The target is a phage tail assembly protein from Halomonas.

Target sequence: MAEILNLDDLNNVLKQFKFQGSVYDICEISLGDFIALTAEQKTMEAKSKAGGITEAELVESYRRNVMRMIPTITADVLDKMTMRQVKTLLDFINAAALEEQLDEDQAKK

Starting nanobody, numbered sequentially along its chain: DVQLVESGGGLVQPGGSLRLSCAASESLSNLSVLAWYRQGPGEQRELVAVITSGGRALYADSVKGRFTISRDNAKNMVYLLMSNLRPEDTAVYYCNRLFLYPWGQGTQVTVSS

Predicted starting complex, target first:
Amino acid sequence: MAEILNLDDLNNVLKQFKFQGSVYDICEISLGDFIALTAEQKTMEAKSKAGGITEAELVESYRRNVMRMIPTITADVLDKMTMRQVKTLLDFINAAALEEQLDEDQAKK
Amino acid sequence: DVQLVESGGGLVQPGGSLRLSCAASESLSNLSVLAWYRQGPGEQRELVAVITSGGRALYADSVKGRFTISRDNAKNMVYLLMSNLRPEDTAVYYCNRLFLYPWGQGTQVTVSS
């Protein structure tokens, strides 16, 4: 009898946030999304130094990063946030990801 | 919007020490992750150190054991204590929220004999 591993049992919610009365989950990032996030951050840092980031490019980068980490959010909901709210949310998302990495390193000891 | 202003750079000899400061325009208790970056001549900007709101820190391998990031929420300050400095640490150092824009002017650190 073949044994079946259910990877869906390993779905972790790292943090939650509230916006306009609804609660949203910040989840563990997929391998593909992690690769894309890392590559995009290097590109944006290079553009920032060159003085070439347009406001539109910056906004799109923030939108993509939020949607990668919050699978239940829609673009319609995200577009209702102010830029300050989006930056605050990204700060919180980055903290959740960093704390997971630090906890993982701690567990190896 | 939050403003982060770097200071404390200067000219220092190899093996020396220097402490960089970063002043925040609002309470650090509202900021989850703060970082120091640097950019050397002709190089890409690189992440040097990161600190969470709880004080947990992560460092680039090139500076591990020599640099210490800290935050003082009461003073709205982030610090980077740099020890045993090397010429390759010469760079403009920037303080910001992790992966957010815009960047400040930075503060120049020059390590030269």
């Amino acid at each position: 009898m073949a044994e079946i591993l259910n990877l869906d049992d390993l779905n972790n919610v790292l943090k939650q946030f509230k916006f306009q009365g609804s609660v949203y989950d910040i989840c563990e990032i997929s391998l593909g999304d992690f690769i894309a996030l890392t590559a995009e951050q290097k590109t944006m840092e290079a553009k920032s130094k060159a003085g070439g980031i347009t406001e539109a490019e910056l906004v799109e980068s923030y939108r993509r990063n939020v949607m990668r980490m919050i699978p239940t959010i829609t673009a319609d909901v995200l577009d209702k946030m102010t830029m300050r709210q989006v930056k605050t949310l990204l700060d919180f998302i980055n903290a959740a990801a960093l704390e997971e990495q630090l906890d993982e390193d701690q567990a190896k000891k | 919007d939050v403003q982060l202003v770097e200071s404390g750079g200067g000219l220092v000899q190899p093996g020396g020490s220097l402490r960089l400061s970063c002043a925040a325009s609002e309470s650090l208790s509202n900021l989850s992750v703060l970082a120091w970056y640097r950019q050397g001549p002709g190089e890409q900007r690189e992440l040097v150190a990161v600190i969470t709101s709880g004080g947990r820190a992560l460092y680039a391998d090139s500076v591990k054991g020599r640099f210490t990031i800290s935050r003082d929420n009461a003073k709205n300050m982030v610090y980077l204590l740099m020890s045993n400095l090397r010429p390759e640490d010469t760079a403009v150092y920037y303080c910001n929220r992790l992966f957010l824009y815009p960047w400040g002017q930075g503060t120049q650190v020059t390590v030269s004999s």

All structures and binding effects described here were predicted by computation, and none were measured.

## Trial 1: binder positions 32 and 58

The first trial changed Ser32 to Gly in CDR1 and Leu58 to Tyr in CDR2. The serine had rested on target Asp91 and hydrogen-bonded to it through the backbone, while the leucine lay against target Leu98 and Leu102.

The variant was a poorer predicted binder than its parent sequence, the starting nanobody. It could not be placed reliably on the target. Glycine may have loosened CDR1, or tyrosine may have fitted the leucine patch badly.

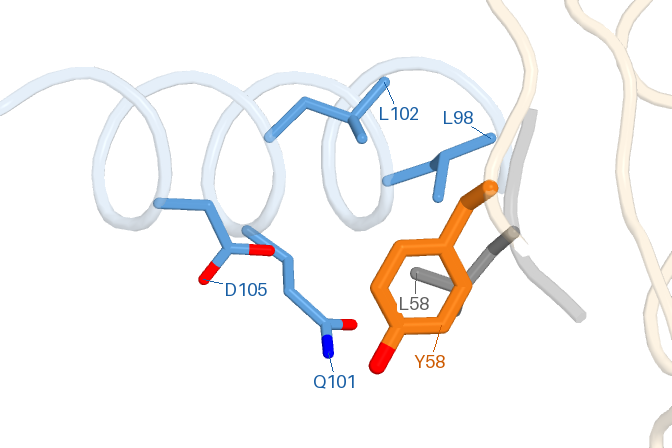
Binder Leu58 to Tyr near target Leu98, Gln101, Leu102 and Asp105, with the old side chain gray, the new one orange and target residues blue. Only one of the repeated predictions is pictured each time, with dashes for its possible hydrogen bonds; the text goes by what most predictions agree on, which may be fewer bonds.

## Trial 2: binder positions 98 and 100

Both changes fell in CDR3: Leu98 to Lys and Leu100 to Ser. Binder Leu98 had made a backbone hydrogen bond to target Asn94, and Leu100 had touched target Tyr62 and Leu90.

This gave a poorer predicted binder, with no dependable binding arrangement. Serine probably offered too little to a hydrophobic surface, and lysine may have been unwelcome near target Lys87.

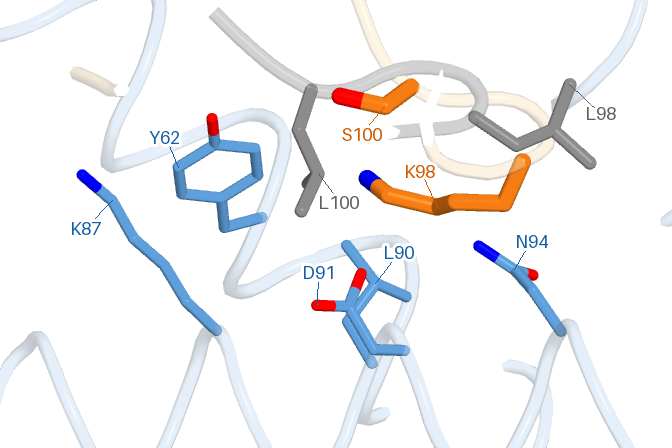
Binder Leu98 to Lys and Leu100 to Ser, with target Tyr62, Lys87, Leu90, Asp91 and Asn94.

## Trial 3: binder positions 56 and 99

Next came Arg56 to Met in CDR2 and Phe99 to Tyr in CDR3. The arginine had formed a salt bridge with target Asp103 and leaned on Leu102. The phenylalanine had lain against target Gln41.

The result was a much poorer predicted binder whose position on the target was uncertain. Methionine cannot form a salt bridge, a plausible cost, though the added hydroxyl at 99 could also have mattered.

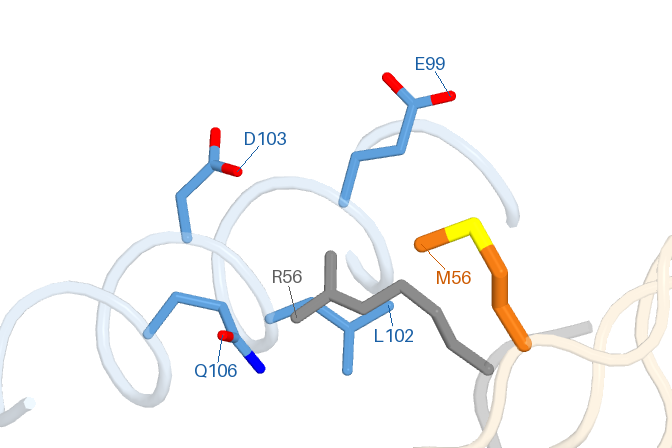
Binder Arg56 to Met beside target Glu99, Leu102, Asp103 and Gln106.

## Trial 4: binder positions 99 and 100

Phe99 to Lys and Leu100 to Gly replaced neighboring CDR3 residues, the first touching target Gln41 and the second target Tyr62 and Leu90.

Together they made a far poorer predicted binder, and no convincing complex emerged. Glycine has no side chain to cover the target's hydrophobic residues, which probably left the loop with less grip.

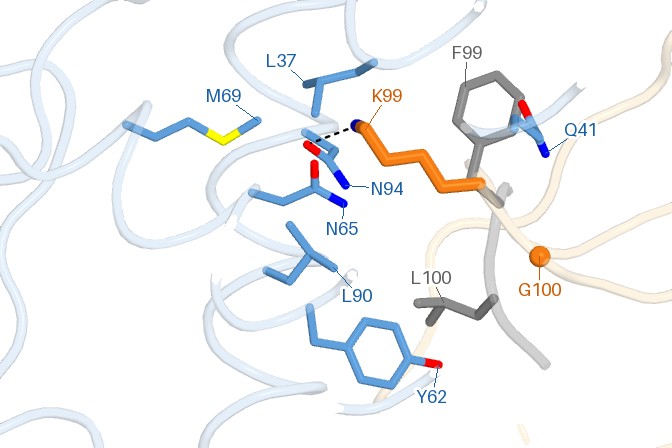
Binder Phe99 to Lys and Leu100 to Gly among target Leu37, Gln41, Tyr62, Leu90 and Asn94.

## Trial 5: binder positions 33 and 101

This trial paired Val33 to Leu in CDR1 with Tyr101 to Val in CDR3. Val33 had touched target Ala95 and Leu98, with a backbone hydrogen bond to Asp91. Tyr101 had nestled against target Met44, Ile53 and Leu58, with a backbone hydrogen bond to Tyr62.

The variant was a much poorer predicted binder and lacked a trustworthy fit. Valine was probably too short to span the tyrosine's pocket, and leucine may have crowded position 33.

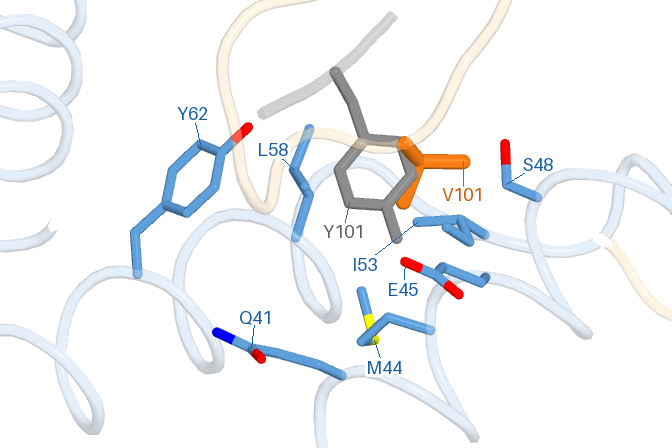
Binder Tyr101 to Val, laid onto the parent's pose, with target Met44, Ile53, Leu58 and Tyr62.

## Trial 6: binder positions 58 and 100

Here the changes were Leu58 to Gln and Leu100 to Trp. The former leucine had covered target Leu98 and Leu102, the latter target Tyr62 and Leu90.

The variant was about as good a predicted binder as the parent sequence, which stayed in place. Gln58 kept the same neighbors, suggesting that this site could accept a polar tip. Trp100 lay against target Lys87 instead of the leucine's partners. Binder Val33 lost its hydrogen bond to target Asp91, but binder Arg97 no longer sat near the like charge of target Lys87, so losses and gains may have canceled.

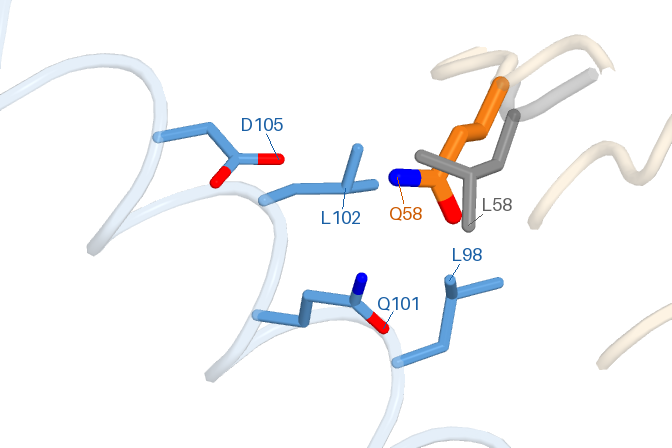
Binder Leu58 to Gln with target Leu98, Gln101, Leu102 and Asp105.

## Trial 7: binder positions 58 and 101

Leu58 to Phe altered the contact with target Leu98 and Leu102. Alongside it, Tyr101 to Arg replaced the ring that sat against target Met44, Ile53 and Leu58.

A far poorer predicted binder resulted, with no reliable placement. Arginine's charge probably suited that hydrophobic pocket badly, although the ring at 58 may have shared the blame.

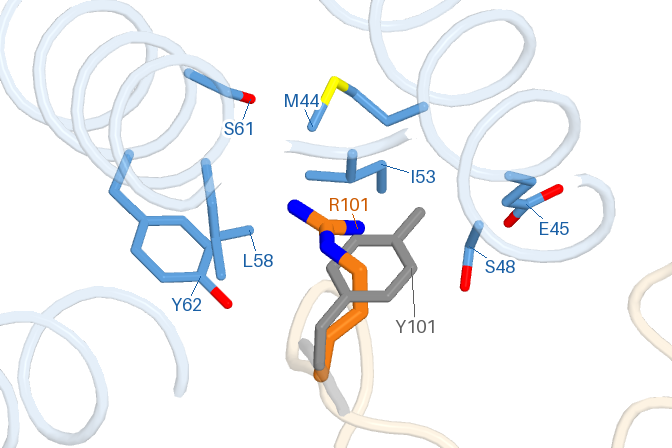
Binder Tyr101 to Arg, laid onto the parent's pose, with target Met44, Glu45, Ile53, Leu58 and Tyr62.

## Trial 8: binder positions 32 and 55

Ser32 to Asn was combined with Gly55 to Arg in CDR2. The serine had contacted target Asp91, while the glycine had no consistent partner.

This was a better predicted binder, and it became the parent sequence. Asn32 kept the backbone hydrogen bond to target Asp91, added another hydrogen bond to it, and reached Ala95. Arg55 made no lasting contact, though neighboring Arg56 gained a hydrogen bond to target Gln106. Asparagine's longer reach may have helped, as might extra positive charge near an acidic stretch of the target.

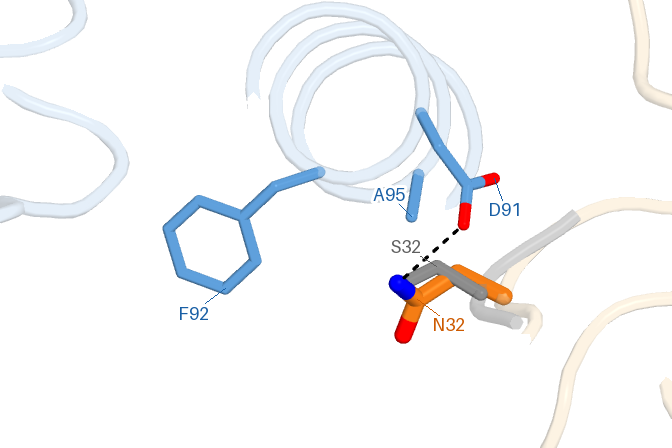
Binder Ser32 to Asn with target Asp91, Phe92 and Ala95.

## Trial 9: binder positions 31 and 98

The next pair was Leu31 to Lys in CDR1 and Leu98 to Glu in CDR3. Leu31 had only grazed target Asp91, and binder Leu98 had bonded through its backbone to target Asn94.

The outcome was a much poorer predicted binder that found no clear fit. Glutamate may have been repelled by target Asp91, or either new charge may have unsettled a loop shaped by leucine.

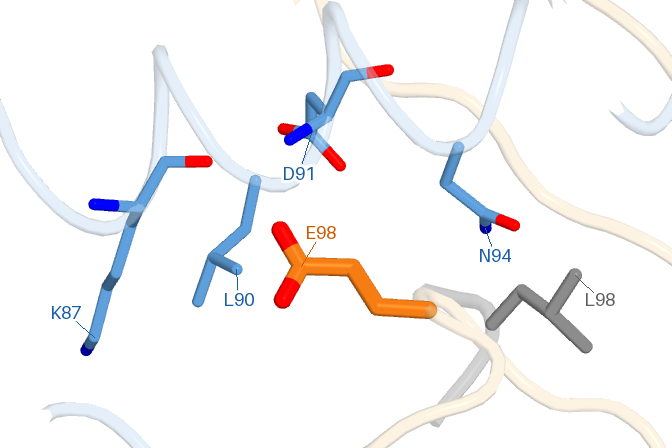
Binder Leu98 to Glu near target Lys87, Leu90, Asp91 and Asn94.

## Trial 10: binder positions 32 and 100

This trial changed Asn32 to Leu and Leu100 to Phe. The asparagine had hydrogen-bonded to target Asp91 and touched Ala95, while the leucine had rested on target Tyr62 and Leu90.

The pair produced a better predicted binder and was carried forward. Leu32 gave up the extra hydrogen bond but kept the backbone one, and lay against target Asp91, Phe92 and Ala95. Phe100 met target Lys87 and Leu90. Binder Arg97 traded its closeness to target Lys87 for a salt bridge with Asp91. Fuller hydrophobic contact and better charge pairing probably outweighed the hydrogen bonds lost, including those from binder Arg56 to target Leu102 and binder Tyr101 to target Lys87.

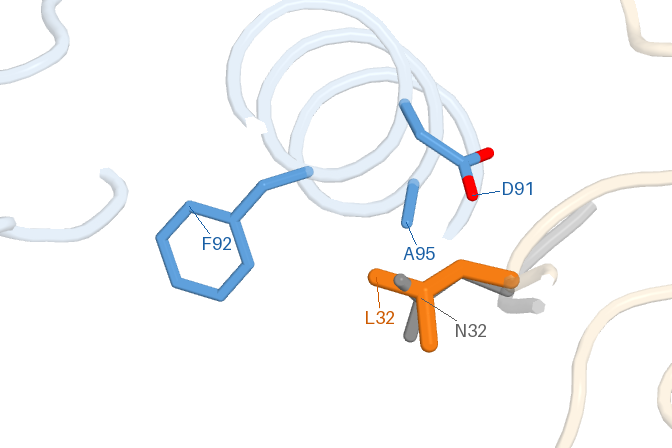
Binder Asn32 to Leu with target Asp91, Phe92 and Ala95.

## Trial 11: binder positions 31 and 101

Leu31 to Phe changed a residue that just brushed target Asp91. Tyr101 to Thr changed one surrounded by target Met44, Glu45, Ile53 and Leu58, its backbone bonded to Tyr62.

The variant was a far poorer predicted binder, without a credible bound position. Small, polar threonine probably left most of the tyrosine's pocket empty.

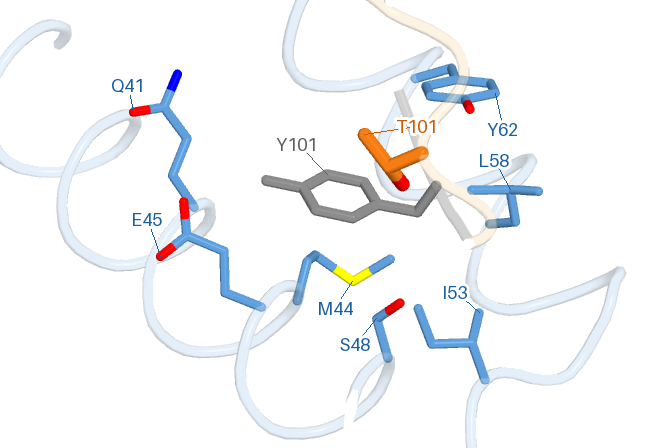
Binder Tyr101 to Thr, laid onto the parent's pose, with target Met44, Glu45, Ile53, Leu58 and Tyr62.

## Trial 12: binder positions 31 and 58

Leu31 to Phe, at the fringe near target Asp91, returned with Leu58 to Arg, which replaced the side chain on target Leu98 and Leu102.

Neither a better nor a poorer predicted binder came of it, so the parent sequence was kept. Phe31 still only skimmed target Asp91, and its tolerance here pointed to Thr101 as the likelier problem in trial 11. Arg58 retained the leucine contacts, touched target Gln101 and formed a salt bridge with Asp105. The contacts did not explain why this brought no gain.

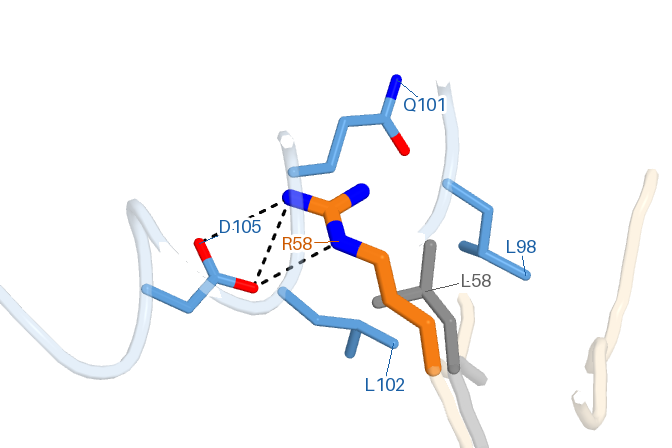
Binder Leu58 to Arg with target Leu98, Gln101, Leu102 and Asp105.

## Trial 13: binder positions 58 and 99

Leu58 to Lys came together with Phe99 to Asn. The leucine had lain on target Leu98 and Leu102, and the phenylalanine on target Gln41.

These changes yielded a better predicted binder, the new parent sequence. Lys58 stayed against target Leu98 and made a salt bridge with Asp105, while Asn99 hydrogen-bonded to target Gln41 and Asn94. An amide plausibly suited these polar neighbors better than a ring. Since Arg58 had made the same salt bridge without an overall gain, the bridge alone could not be credited.

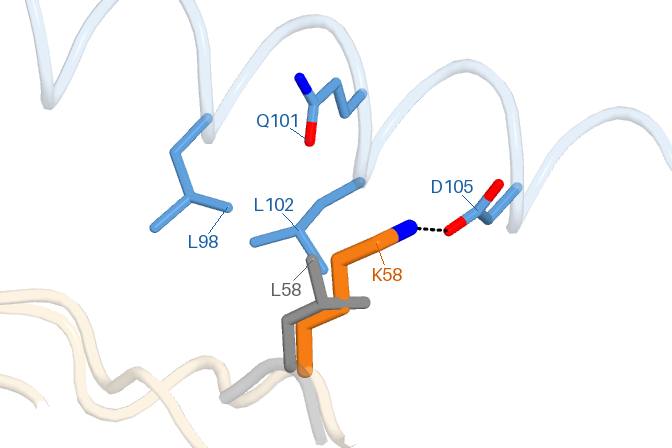
Binder Leu58 to Lys with target Leu98, Gln101, Leu102 and Asp105.

## Trial 14: binder positions 32 and 56

Leu32 to Ser restored the starting residue where leucine had covered target Asp91, Phe92 and Ala95. Arg56 to Tyr replaced a residue that formed salt bridges with target Glu99 and Asp103, and both touched and hydrogen-bonded to Leu102.

This made a much poorer predicted binder. Ser32 touched only target Asp91, without the backbone hydrogen bond. Tyr56 rested on target Glu99 and Leu102 but could not pair with the acids, and binder Tyr101 slipped off target Leu58. Lost packing and lost charge pairing probably both contributed.

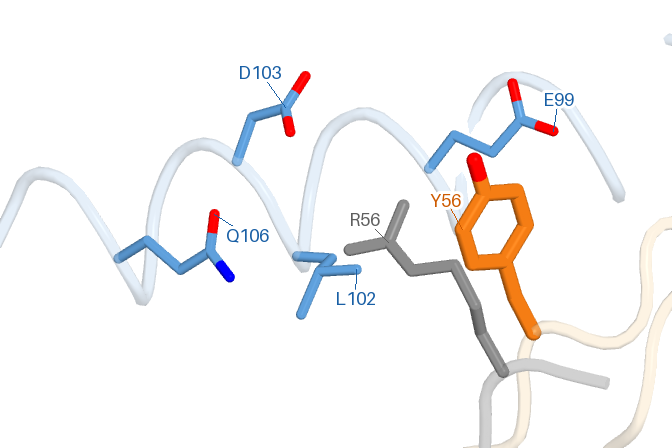
Binder Arg56 to Tyr with target Glu99, Leu102, Asp103 and Gln106.

## Trial 15: binder positions 31 and 98

Leu31 to Ile and Leu98 to Ile changed side-chain branching without changing size. The first leucine had grazed target Asp91, and the second had made a backbone hydrogen bond to target Asn94.

The variant was a better predicted binder and took over as the parent sequence. Ile31 remained peripheral. Ile98 kept the backbone bond and now also pressed against target Asn94, as did binder Val33, although binder Asn99 lost its hydrogen bond there. A snugger fit around target Asn94 was a possible reason, but neither change was tested alone.

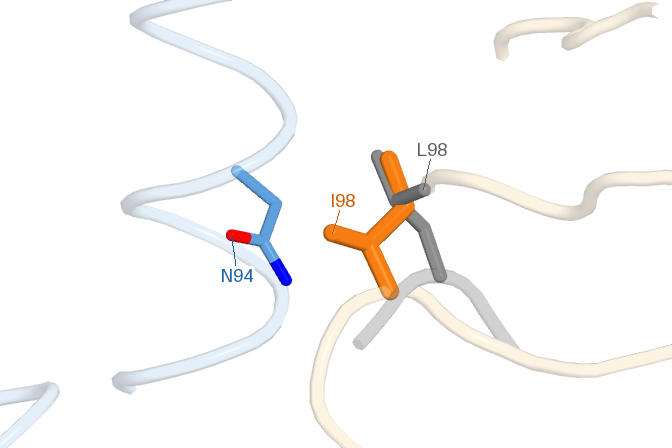
Binder Leu98 to Ile beside target Asn94.

## Trial 16: binder positions 56 and 100

This trial made the changes Arg56 to Lys and Phe100 to Tyr. The arginine had paired with target Glu99 and Asp103 while touching Leu102, and the phenylalanine had sat among target Tyr62, Lys87 and Leu90.

The result was a far poorer predicted binder. Lys56 still touched target Leu102 but formed no salt bridge, suggesting that arginine's reach and broad tip mattered beyond its charge. Tyr100 stayed against target Lys87 and Leu90 and hydrogen-bonded to the Lys87 backbone, but lost contact with Tyr62.

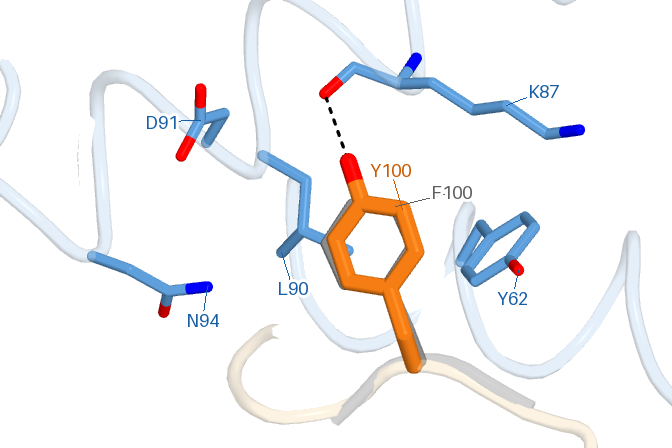
Binder Phe100 to Tyr with target Tyr62, Lys87, Leu90, Asp91 and Asn94.

## Trial 17: binder positions 52 and 100

Thr52 to Ile changed a CDR2 residue touching target Leu98, and Phe100 to Met replaced the ring among target Tyr62, Lys87 and Leu90.

A poorer predicted binder followed. Ile52 added contact with target Glu99, and binder Tyr101 reached target Ser48, but Met100 touched only target Lys87. Binder Lys58 left target Leu98, while binder Arg97 lost its salt bridge to target Asp91 and again approached Lys87. Flexible methionine may have seated CDR3 less well than the ring had.

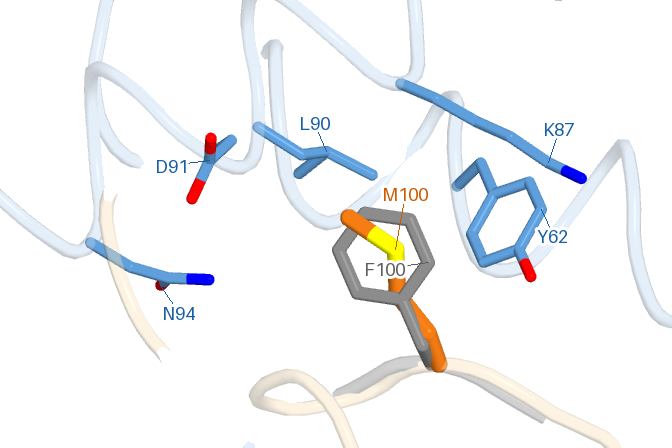
Binder Phe100 to Met with target Tyr62, Lys87, Leu90, Asp91 and Asn94.

## Trial 18: binder positions 32 and 101

Leu32 to Val shortened the side chain on target Asp91, Phe92 and Ala95. Tyr101 to Met replaced the residue tucked against target Met44, Ile53 and Leu58 and backbone-bonded to Tyr62.

The variant was a much poorer predicted binder, with no well-defined complex. Both new residues were hydrophobic, so size and shape probably mattered too: valine had less reach, and methionine lacked a broad, flat ring.

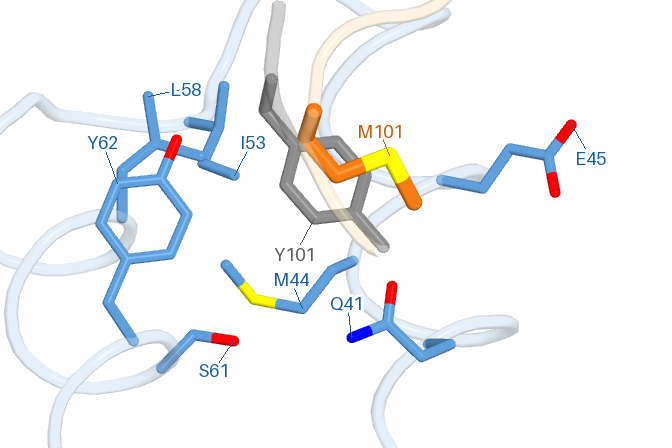
Binder Tyr101 to Met with target Met44, Ile53, Leu58 and Tyr62.

## Trial 19: binder positions 98 and 100

Ile98 to Trp was paired with Phe100 to Met. The isoleucine had touched and backbone-bonded to target Asn94, and the phenylalanine had contacted target Tyr62, Lys87 and Leu90.

This was a far poorer predicted binder. Trp98 kept the Asn94 contacts and reached target Leu98, while Met100 lay on target Leu90 and Asp91. Binder Val33 lost its contact with target Asn94, binder Arg97 its salt bridge to target Asp91, and binder Asn99 its hydrogen bond to target Gln41. Tryptophan's bulk may have displaced the loop, though Arg97 had also lost its bridge in the other Met100 variant.

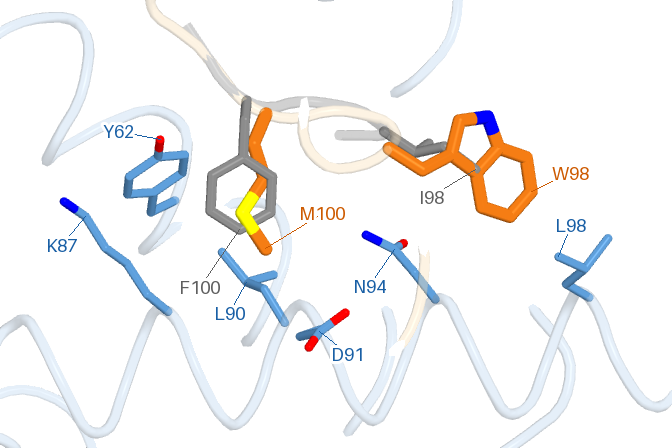
Binder Ile98 to Trp and Phe100 to Met with target Tyr62, Lys87, Leu90, Asp91, Asn94 and Leu98.

## What the predictions favor for this target

The best design came from trial 15. It was a far better predicted binder than the starting nanobody, with a confidently modelled interface. Relative to the start, it carried Leu31 to Ile, Ser32 to Leu, Gly55 to Arg, Leu58 to Lys, Leu98 to Ile, Phe99 to Asn and Leu100 to Phe.

Final sequence: DVQLVESGGGLVQPGGSLRLSCAASESLSNILVLAWYRQGPGEQRELVAVITSGRRAKYADSVKGRFTISRDNAKNMVYLLMSNLRPEDTAVYYCNRINFYPWGQGTQVTVSS

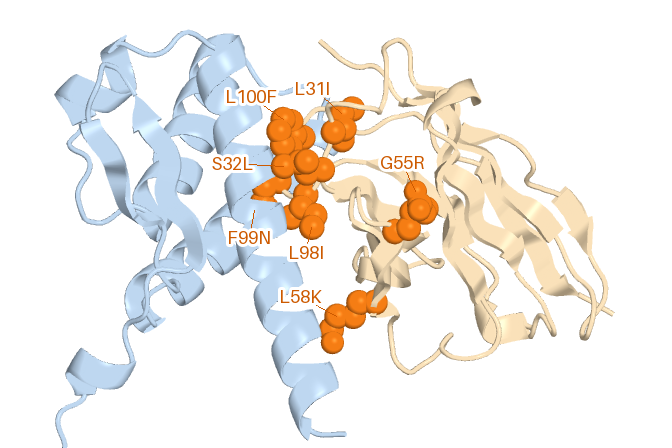
The whole final complex, with the target pale blue, the binder pale orange and side chains that differ from the start shown as orange spheres.

Because changes always came in pairs, each preference is an inference. In CDR3, the predictions favored Tyr101 against target Met44, Ile53 and Leu58, and Phe100 among target Tyr62, Lys87 and Leu90. Beside them, they favored a compact hydrophobic residue at 98 for target Asn94 and an amide at 99 for target Gln41.

Along the target's long helix, they favored Leu32 against target Phe92 and Ala95, with the backbones of binder residues 32 and 33 bonded to target Asp91. Binder Val33, Val50 and Thr52 covered target Leu98. The acids were best met by positive side chains: binder Arg97 for target Asp91, Arg56 for target Glu99 and Asp103, and Lys58 for target Asp105. The unchanged framework added salt bridges from Asp1 to target Lys87 and Arg45 to target Glu45, and a hydrogen bond from Gln39 to target Lys49.

The predictions argued against replacing binder Tyr101 or Arg56, even with similar residues. They also disfavored small residues, methionine or tyrosine at 100, charge or great bulk at 98, aromatic rings at 58, and shortening the leucine at 32.